# A minibinder for a grass response regulatory domain

The surface covered by the binder consisted of a helix rich in methionine and valine and, beside it, a proline-containing loop leading into another helix. It was largely nonpolar, with a serine and several charged side chains among the hydrophobic ones. It belonged to a response regulatory domain-containing protein from the grasses (Poaceae), and the binder was a helical miniprotein of 90 residues.

Target sequence: MAASLKALLVDDMAVERMVVSSMLRKFHCEITLAKNGKEAIDMFLEGNEFDIVVCDKDMPIMTGPEAVVKICAMGATDVKIGGVSADDNAMEAFMCAGADDFVPKPVRPEILQPMVQEVINKKKN

Starting binder sequence: MTEEERRRQRRRRGARRLRHYQRRHERGESTAEDIEGLIDIILDLADQIPPETWYQLVRLLVEAAEDEEVNPRDMRKFLDKLGELIDELQ

A model of the two together, with the target as the first chain:
Amino acid sequence: MAASLKALLVDDMAVERMVVSSMLRKFHCEITLAKNGKEAIDMFLEGNEFDIVVCDKDMPIMTGPEAVVKICAMGATDVKIGGVSADDNAMEAFMCAGADDFVPKPVRPEILQPMVQEVINKKKN
Amino acid sequence: MTEEERRRQRRRRGARRLRHYQRRHERGESTAEDIEGLIDIILDLADQIPPETWYQLVRLLVEAAEDEEVNPRDMRKFLDKLGELIDELQ
Repeated sequence: MAASLKALLVDDMAVERMVVSSMLRKFHCEITLAKNGKEAIDMFLEGNEFDIVVCDKDMPIMTGPEAVVKICAMGATDVKIGGVSADDNAMEAFMCAGADDFVPKPVRPEILQPMVQEVINKKKN
Repeated sequence: MTEEERRRQRRRRGARRLRHYQRRHERGESTAEDIEGLIDIILDLADQIPPETWYQLVRLLVEAAEDEEVNPRDMRKFLDKLGELIDELQ
């Protein structure tokens, strides 16, 4: 597939969004930004489809794990969900919520790239 | 061109770009757009940055741009740390 992957980045901190967005663009992702879990949920409710979601834990309005629970409940089974936090204790919360991976902060290219590559490989059929 | 020659070219480009942002900082002209340019520098050099240094650079940059404003003291810390890294890499 020559088309770019569609990524949803959910993070309320501007610099973190900028760093992770720049990484995802280098990995050939088309990026949509959400500043909190509610915005992310609204995008799914509006019918948007994503190949990968990168979701921060600590956000206003709705936390990352809360958003992951709701995304999974809507039946989004073809999306790879990665939870992001500076707190290693957050991994359990994300995985229990239904995330596929956990990424410690600050997000590094060598951790994020394999997640994106797995999605690319899966879509090749 | 060899892989090491490519890595050296990226380091030289990073050093030139860093000087541009350092001069802007010295003139009190740093903006949020400068943050984007600085992110591009560290990503262009990512394969040459040790993990612990990567952590320090990103944390300094987050502090420099906290609350939608550029903090001059924290921006200075970031610029100095990135300069030290590039000097160490050659």

All structures and binding outcomes described here were computed rather than measured. Each variant carried one replacement in the binder and was compared with the baseline, the best design up to that point.

## E36Q

Replacing E36 in the binder's second helix with glutamine gave a far better predicted binder, which became the baseline. The glutamate had rested against target M18. Glutamine kept that contact and added a hydrogen bond to target S22. The two side chains are similar in size, so the gain probably came from this bond and from the lower cost of partly burying a neutral amide.

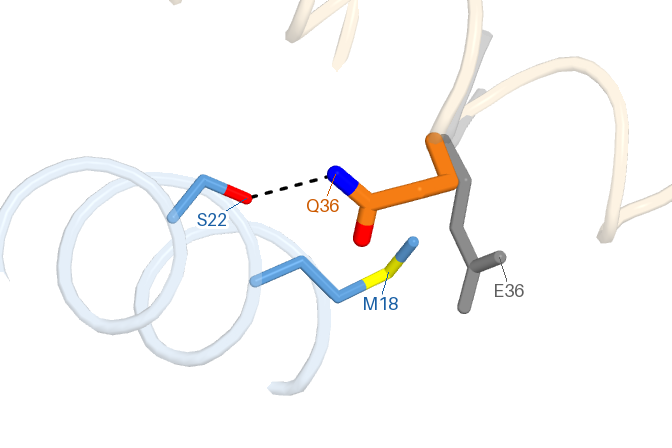
E36Q beside target M18 and S22, with the old side chain in gray, the new one in orange and target residues in blue. These views use one predicted model apiece and draw its polar contacts as dashes; a bond that most other predictions lack is treated as absent in the text.

## V58I

V58I, in the third helix, left predicted binding about the same and was not kept. Valine had touched target P106, whereas isoleucine met target V19. Binder W54 picked up the contact with P106, and binder L61 reached target V15. The extra methylene group apparently rearranged the nonpolar contacts without improving the overall fit.

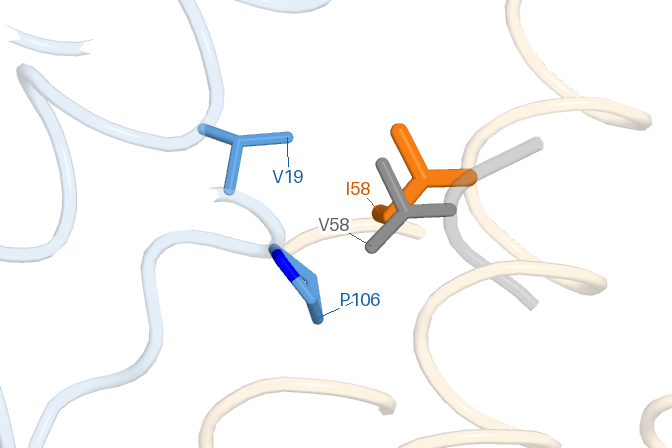
V58I with target V19 and P106.

## D40Y

Tyrosine in place of D40, in the second helix, was computed to be unfavorable, and the aspartate stayed. D40 had made no lasting contact with the target, and the tyrosine only grazed target S22 and R25. The ring may have found too little surface to bury to make up for removing a negative charge near a basic part of the target.

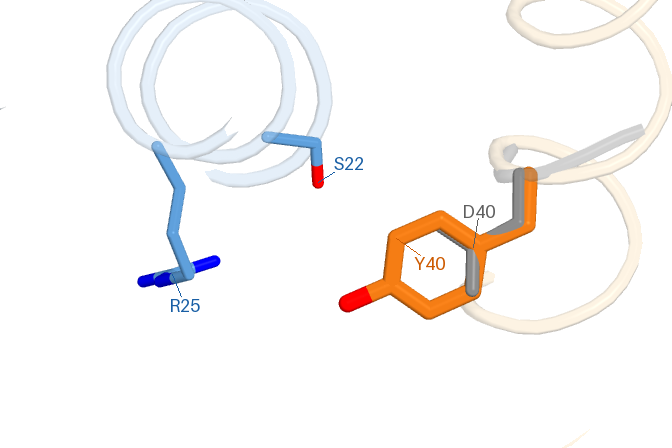
D40Y with target S22 and R25.

## I49V

The loop replacement I49V was computed to be neutral, leaving the baseline unchanged. Neither side chain engaged the target consistently, which probably explains why the loss of one carbon mattered so little.

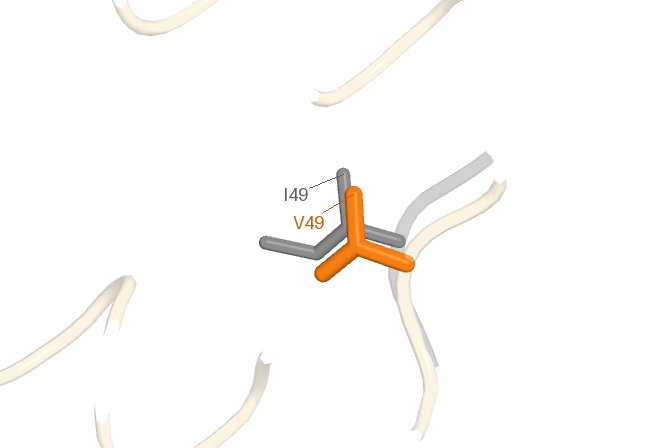
I49V, with no target residue near enough to be shown.

## A32M

The A32M variant was a better predicted binder and was carried forward together with Q36. Alanine at this second-helix position had no persistent target contact, but methionine lay against target M18. Elsewhere, binder L61 gained a contact with target V15, and binder E68 with target A14. The long, flexible side chain plausibly extended the hydrophobic interface across a gap that a methyl group could not span.

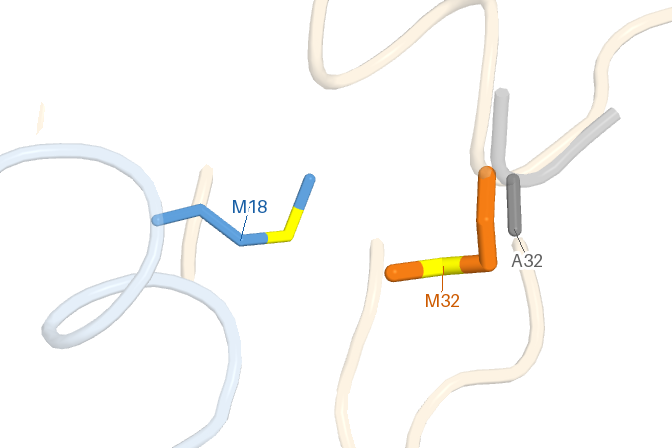
A32M with target M18.

## A65K

Lysine at loop position 65 made a poorer predicted binder and was discarded. The alanine had only brushed target V15, while lysine pressed against both A14 and V15. However, binder M32, L61 and E68 lost their respective contacts with target M18, V15 and A14. Accommodating a long, charged side chain on this nonpolar patch seemed to cost more nearby than it gained locally.

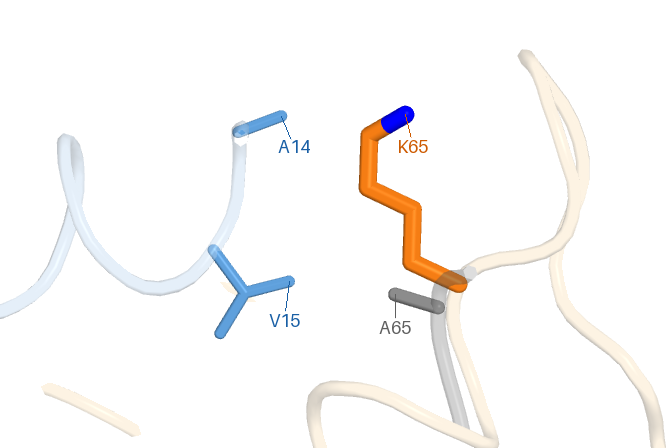
A65K with target A14 and V15.

## Q36E

Restoring glutamate at position 36 was computed to be unfavorable, so glutamine was retained. The hydrogen bond to target S22 disappeared, and the glutamate made only glancing contact with target M18. This agreed with the earlier comparison and suggested that the amide still suited the site better with M32 present.

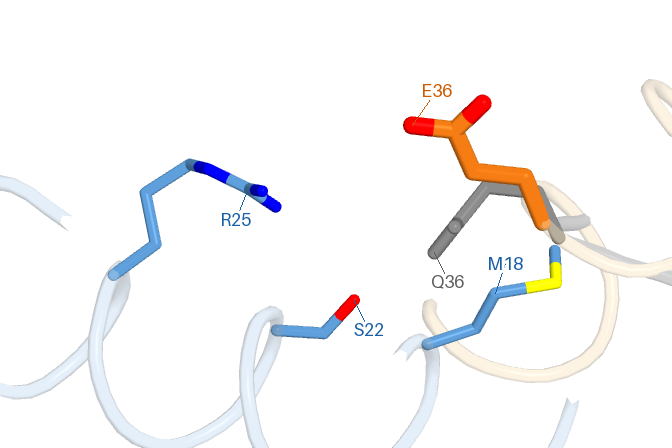
Q36E with target M18, S22 and R25.

## W54Y

Exchanging W54 in the third helix for tyrosine made little difference to predicted binding, and tryptophan remained. It had contacted target M23, R108 and P109 and formed a hydrogen bond to the backbone of V107. Tyrosine lay along target P106, V107 and R108 and also bonded to the V107 backbone. Both side chains combine an aromatic face with a hydrogen-bond donor, which may be why either served.

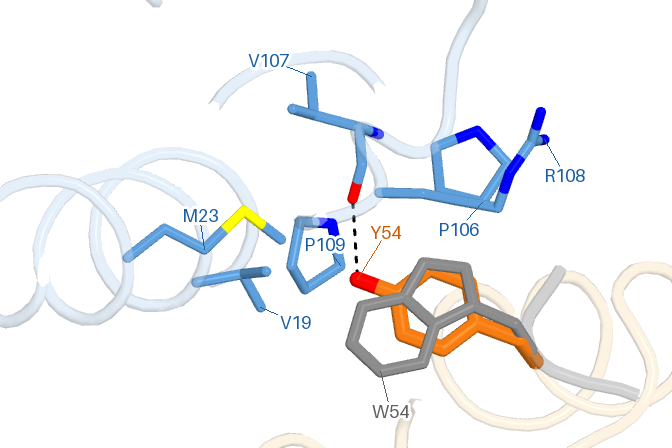
W54Y with target V19, M23, P106, V107, R108 and P109.

## A65R

A65R yielded a poorer predicted binder and was not adopted. Arginine, like lysine, turned alanine's faint touch on target V15 into fuller contact with A14 and V15. Binder W54 gained target P106 as binder V58 lost it, while binder M32 and E68 again parted from target M18 and A14. The resemblance between the two variants suggested that long, positively charged side chains here disturbed the seating of the binder.

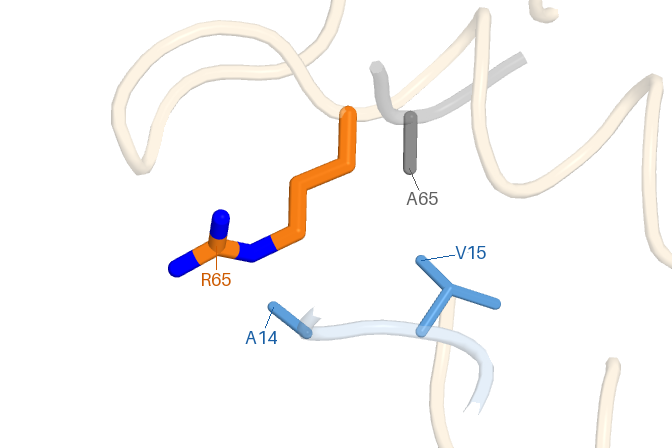
A65R with target A14 and V15.

## L61Y

With tyrosine replacing L61 in the third helix, the design was a far poorer predicted binder, and leucine was kept. Leucine had sat against target V15. Tyrosine touched both V15 and V19, but the neighboring binder residue V62 lost its contact with V15. A rigid ring with a polar tip was probably a bad fit against these valines, although the contact changes alone did not account for so large a penalty.

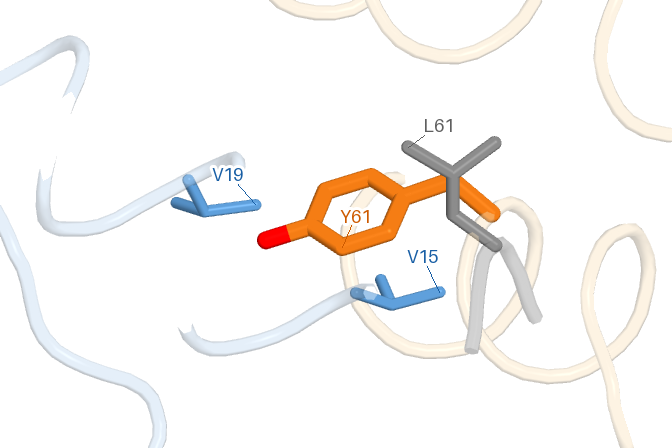
L61Y with target V15 and V19.

## A65V

The A65V variant was neither a better nor a poorer predicted binder, so alanine stayed. Valine made firmer contact with target V15, while binder E68 lost target A14. Because that loss also occurred with lysine and arginine, it was unlikely to explain their penalties by itself. Unlike them, the compact, uncharged valine preserved the contact between binder M32 and target M18.

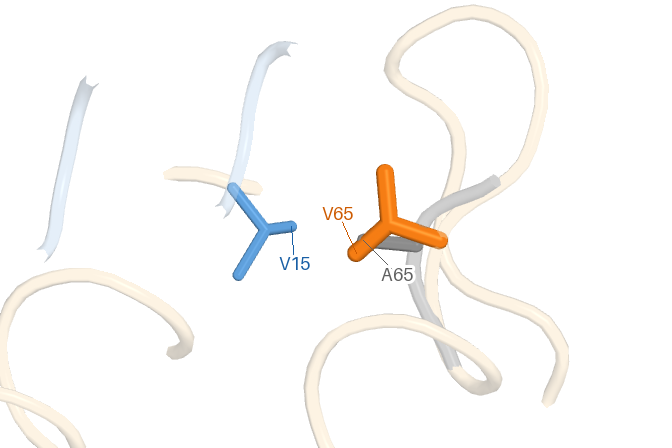
A65V with target V15.

## Y55D

Y55D, in the third helix, was computed to be favorable and joined M32 and Q36 in the baseline. Tyrosine and aspartate both touched target P106, so the contacts did not explain the gain. A negative charge may have complemented nearby target K105 and R108, although no salt bridge was seen.

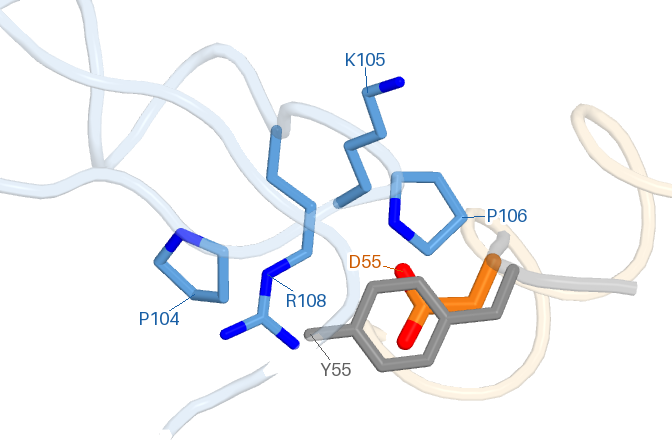
Y55D with target P104, K105, P106 and R108.

## L43R

Arginine in place of L43, in the second helix, was computed to be strongly unfavorable and was rejected. Leucine had nestled among target S22, M23 and K26. Arginine still touched S22 and K26 and hydrogen-bonded to the serine's side chain and backbone, but it lost M23 and brought its positive charge close to target R25.

The surroundings also shifted. Binder Q36 traded its bond to target S22 for contact with M18, binder D40 bonded to S22, binder D44 formed a salt bridge with target K26, and binder P51 lost target R108. The new polar interactions apparently could not offset the lost hydrophobic packing and the charge repulsion.

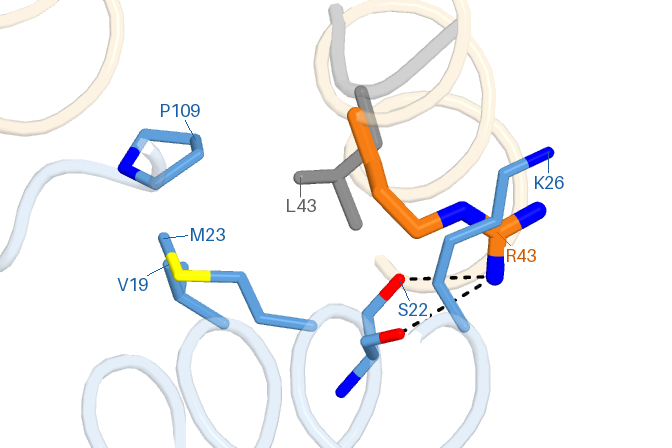
L43R with target V19, S22, M23, K26 and P109.

## V62L

Predicted binding was essentially unchanged by V62L in the third helix, and the baseline stood. Leucine maintained valine's contact with target V15 and also reached E16. Extra nonpolar surface against a charged glutamate presumably offered little benefit.

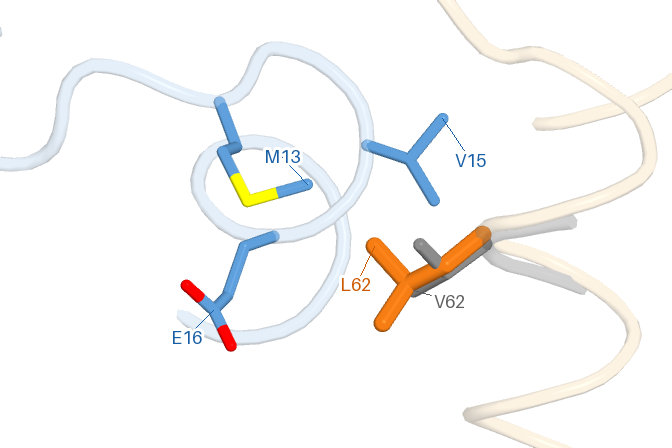
V62L with target M13, V15 and E16.

## I35T

Threonine at position 35 in the second helix gave a comparable predicted binder and was not carried forward. Isoleucine had spanned target V15 and M18, whereas the smaller threonine reached only M18. Meanwhile, binder Q36 gained contact with target M18, and binder E68 formed a salt bridge with target R17. These additions may have balanced the loss.

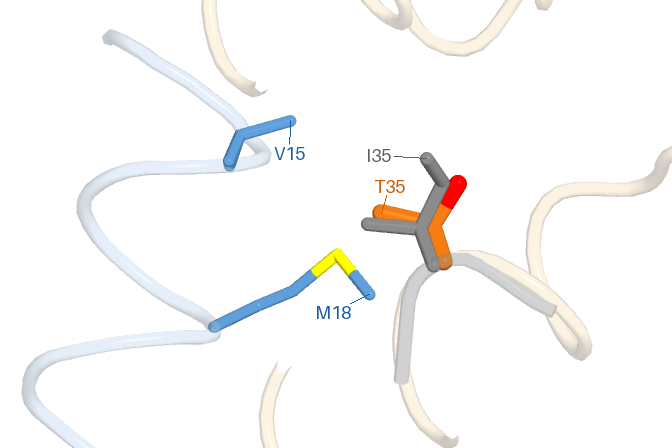
I35T with target V15 and M18.

## L61W

L61W produced a far poorer predicted binder, and leucine again remained. Like tyrosine, tryptophan extended the contact from target V15 to V19. Binder E68 gained a salt bridge with target R17, but binder P51 and D55 separated from target R108 and P106. The bulky ring may have levered the third helix away from the target loop. Both aromatic replacements pointed to limited room at this position.

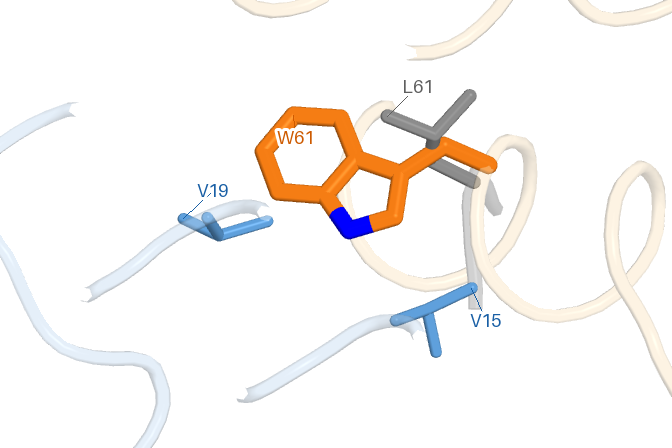
L61W with target V15 and V19.

## A32M+E36Q+Y55D

The best design of the series combined A32M+E36Q+Y55D. It was a far better predicted binder than the starting design, and its interface was modelled with confidence.

Final binder sequence: MTEEERRRQRRRRGARRLRHYQRRHERGESTMEDIQGLIDIILDLADQIPPETWDQLVRLLVEAAEDEEVNPRDMRKFLDKLGELIDELQ

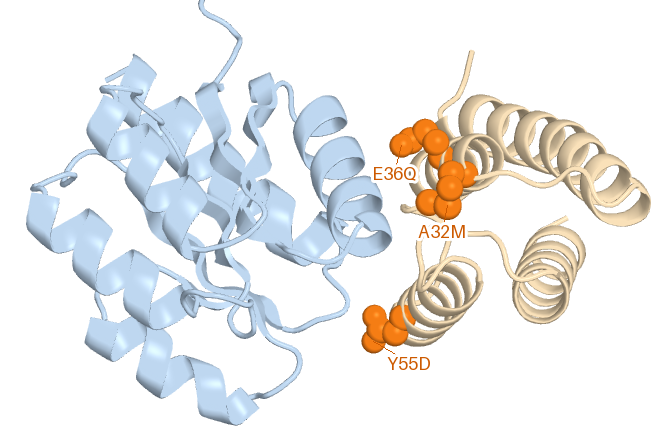
The final complex, with the target in pale blue, the binder in pale orange and the side chains changed by A32M+E36Q+Y55D as orange spheres.

## What the predictions favored

Along the target helix, the predictions favored a fitted layer of aliphatic side chains. Binder M32, I35 and I39 covered target M18, with I39 also meeting V19. Binder I35, L61 and V62 gathered around target V15, and binder L43 lay against target S22, M23 and K26. Within this layer, methionine was preferred to alanine at position 32, and position 36 was better served by a neutral amide bonded to target S22 than by a carboxylate.

At the target loop, the contact was carried by binder P51, W54, D55 and V58. Position 54 accepted either tryptophan or tyrosine, each an aromatic able to bond to the backbone of target V107, and position 55 favored aspartate over tyrosine. Modest replacements at binder positions 35, 49, 58, 62 and 65 were tolerated without predicted gain.

The choices to avoid in the binder were, above all, aromatic bulk at position 61 and arginine at 43, followed by long basic side chains at 65 and tyrosine at 40. Each added some local contact yet gave a poorer predicted binder, which suggested that a side chain had to suit the space and charge of its site while leaving the neighboring contacts intact.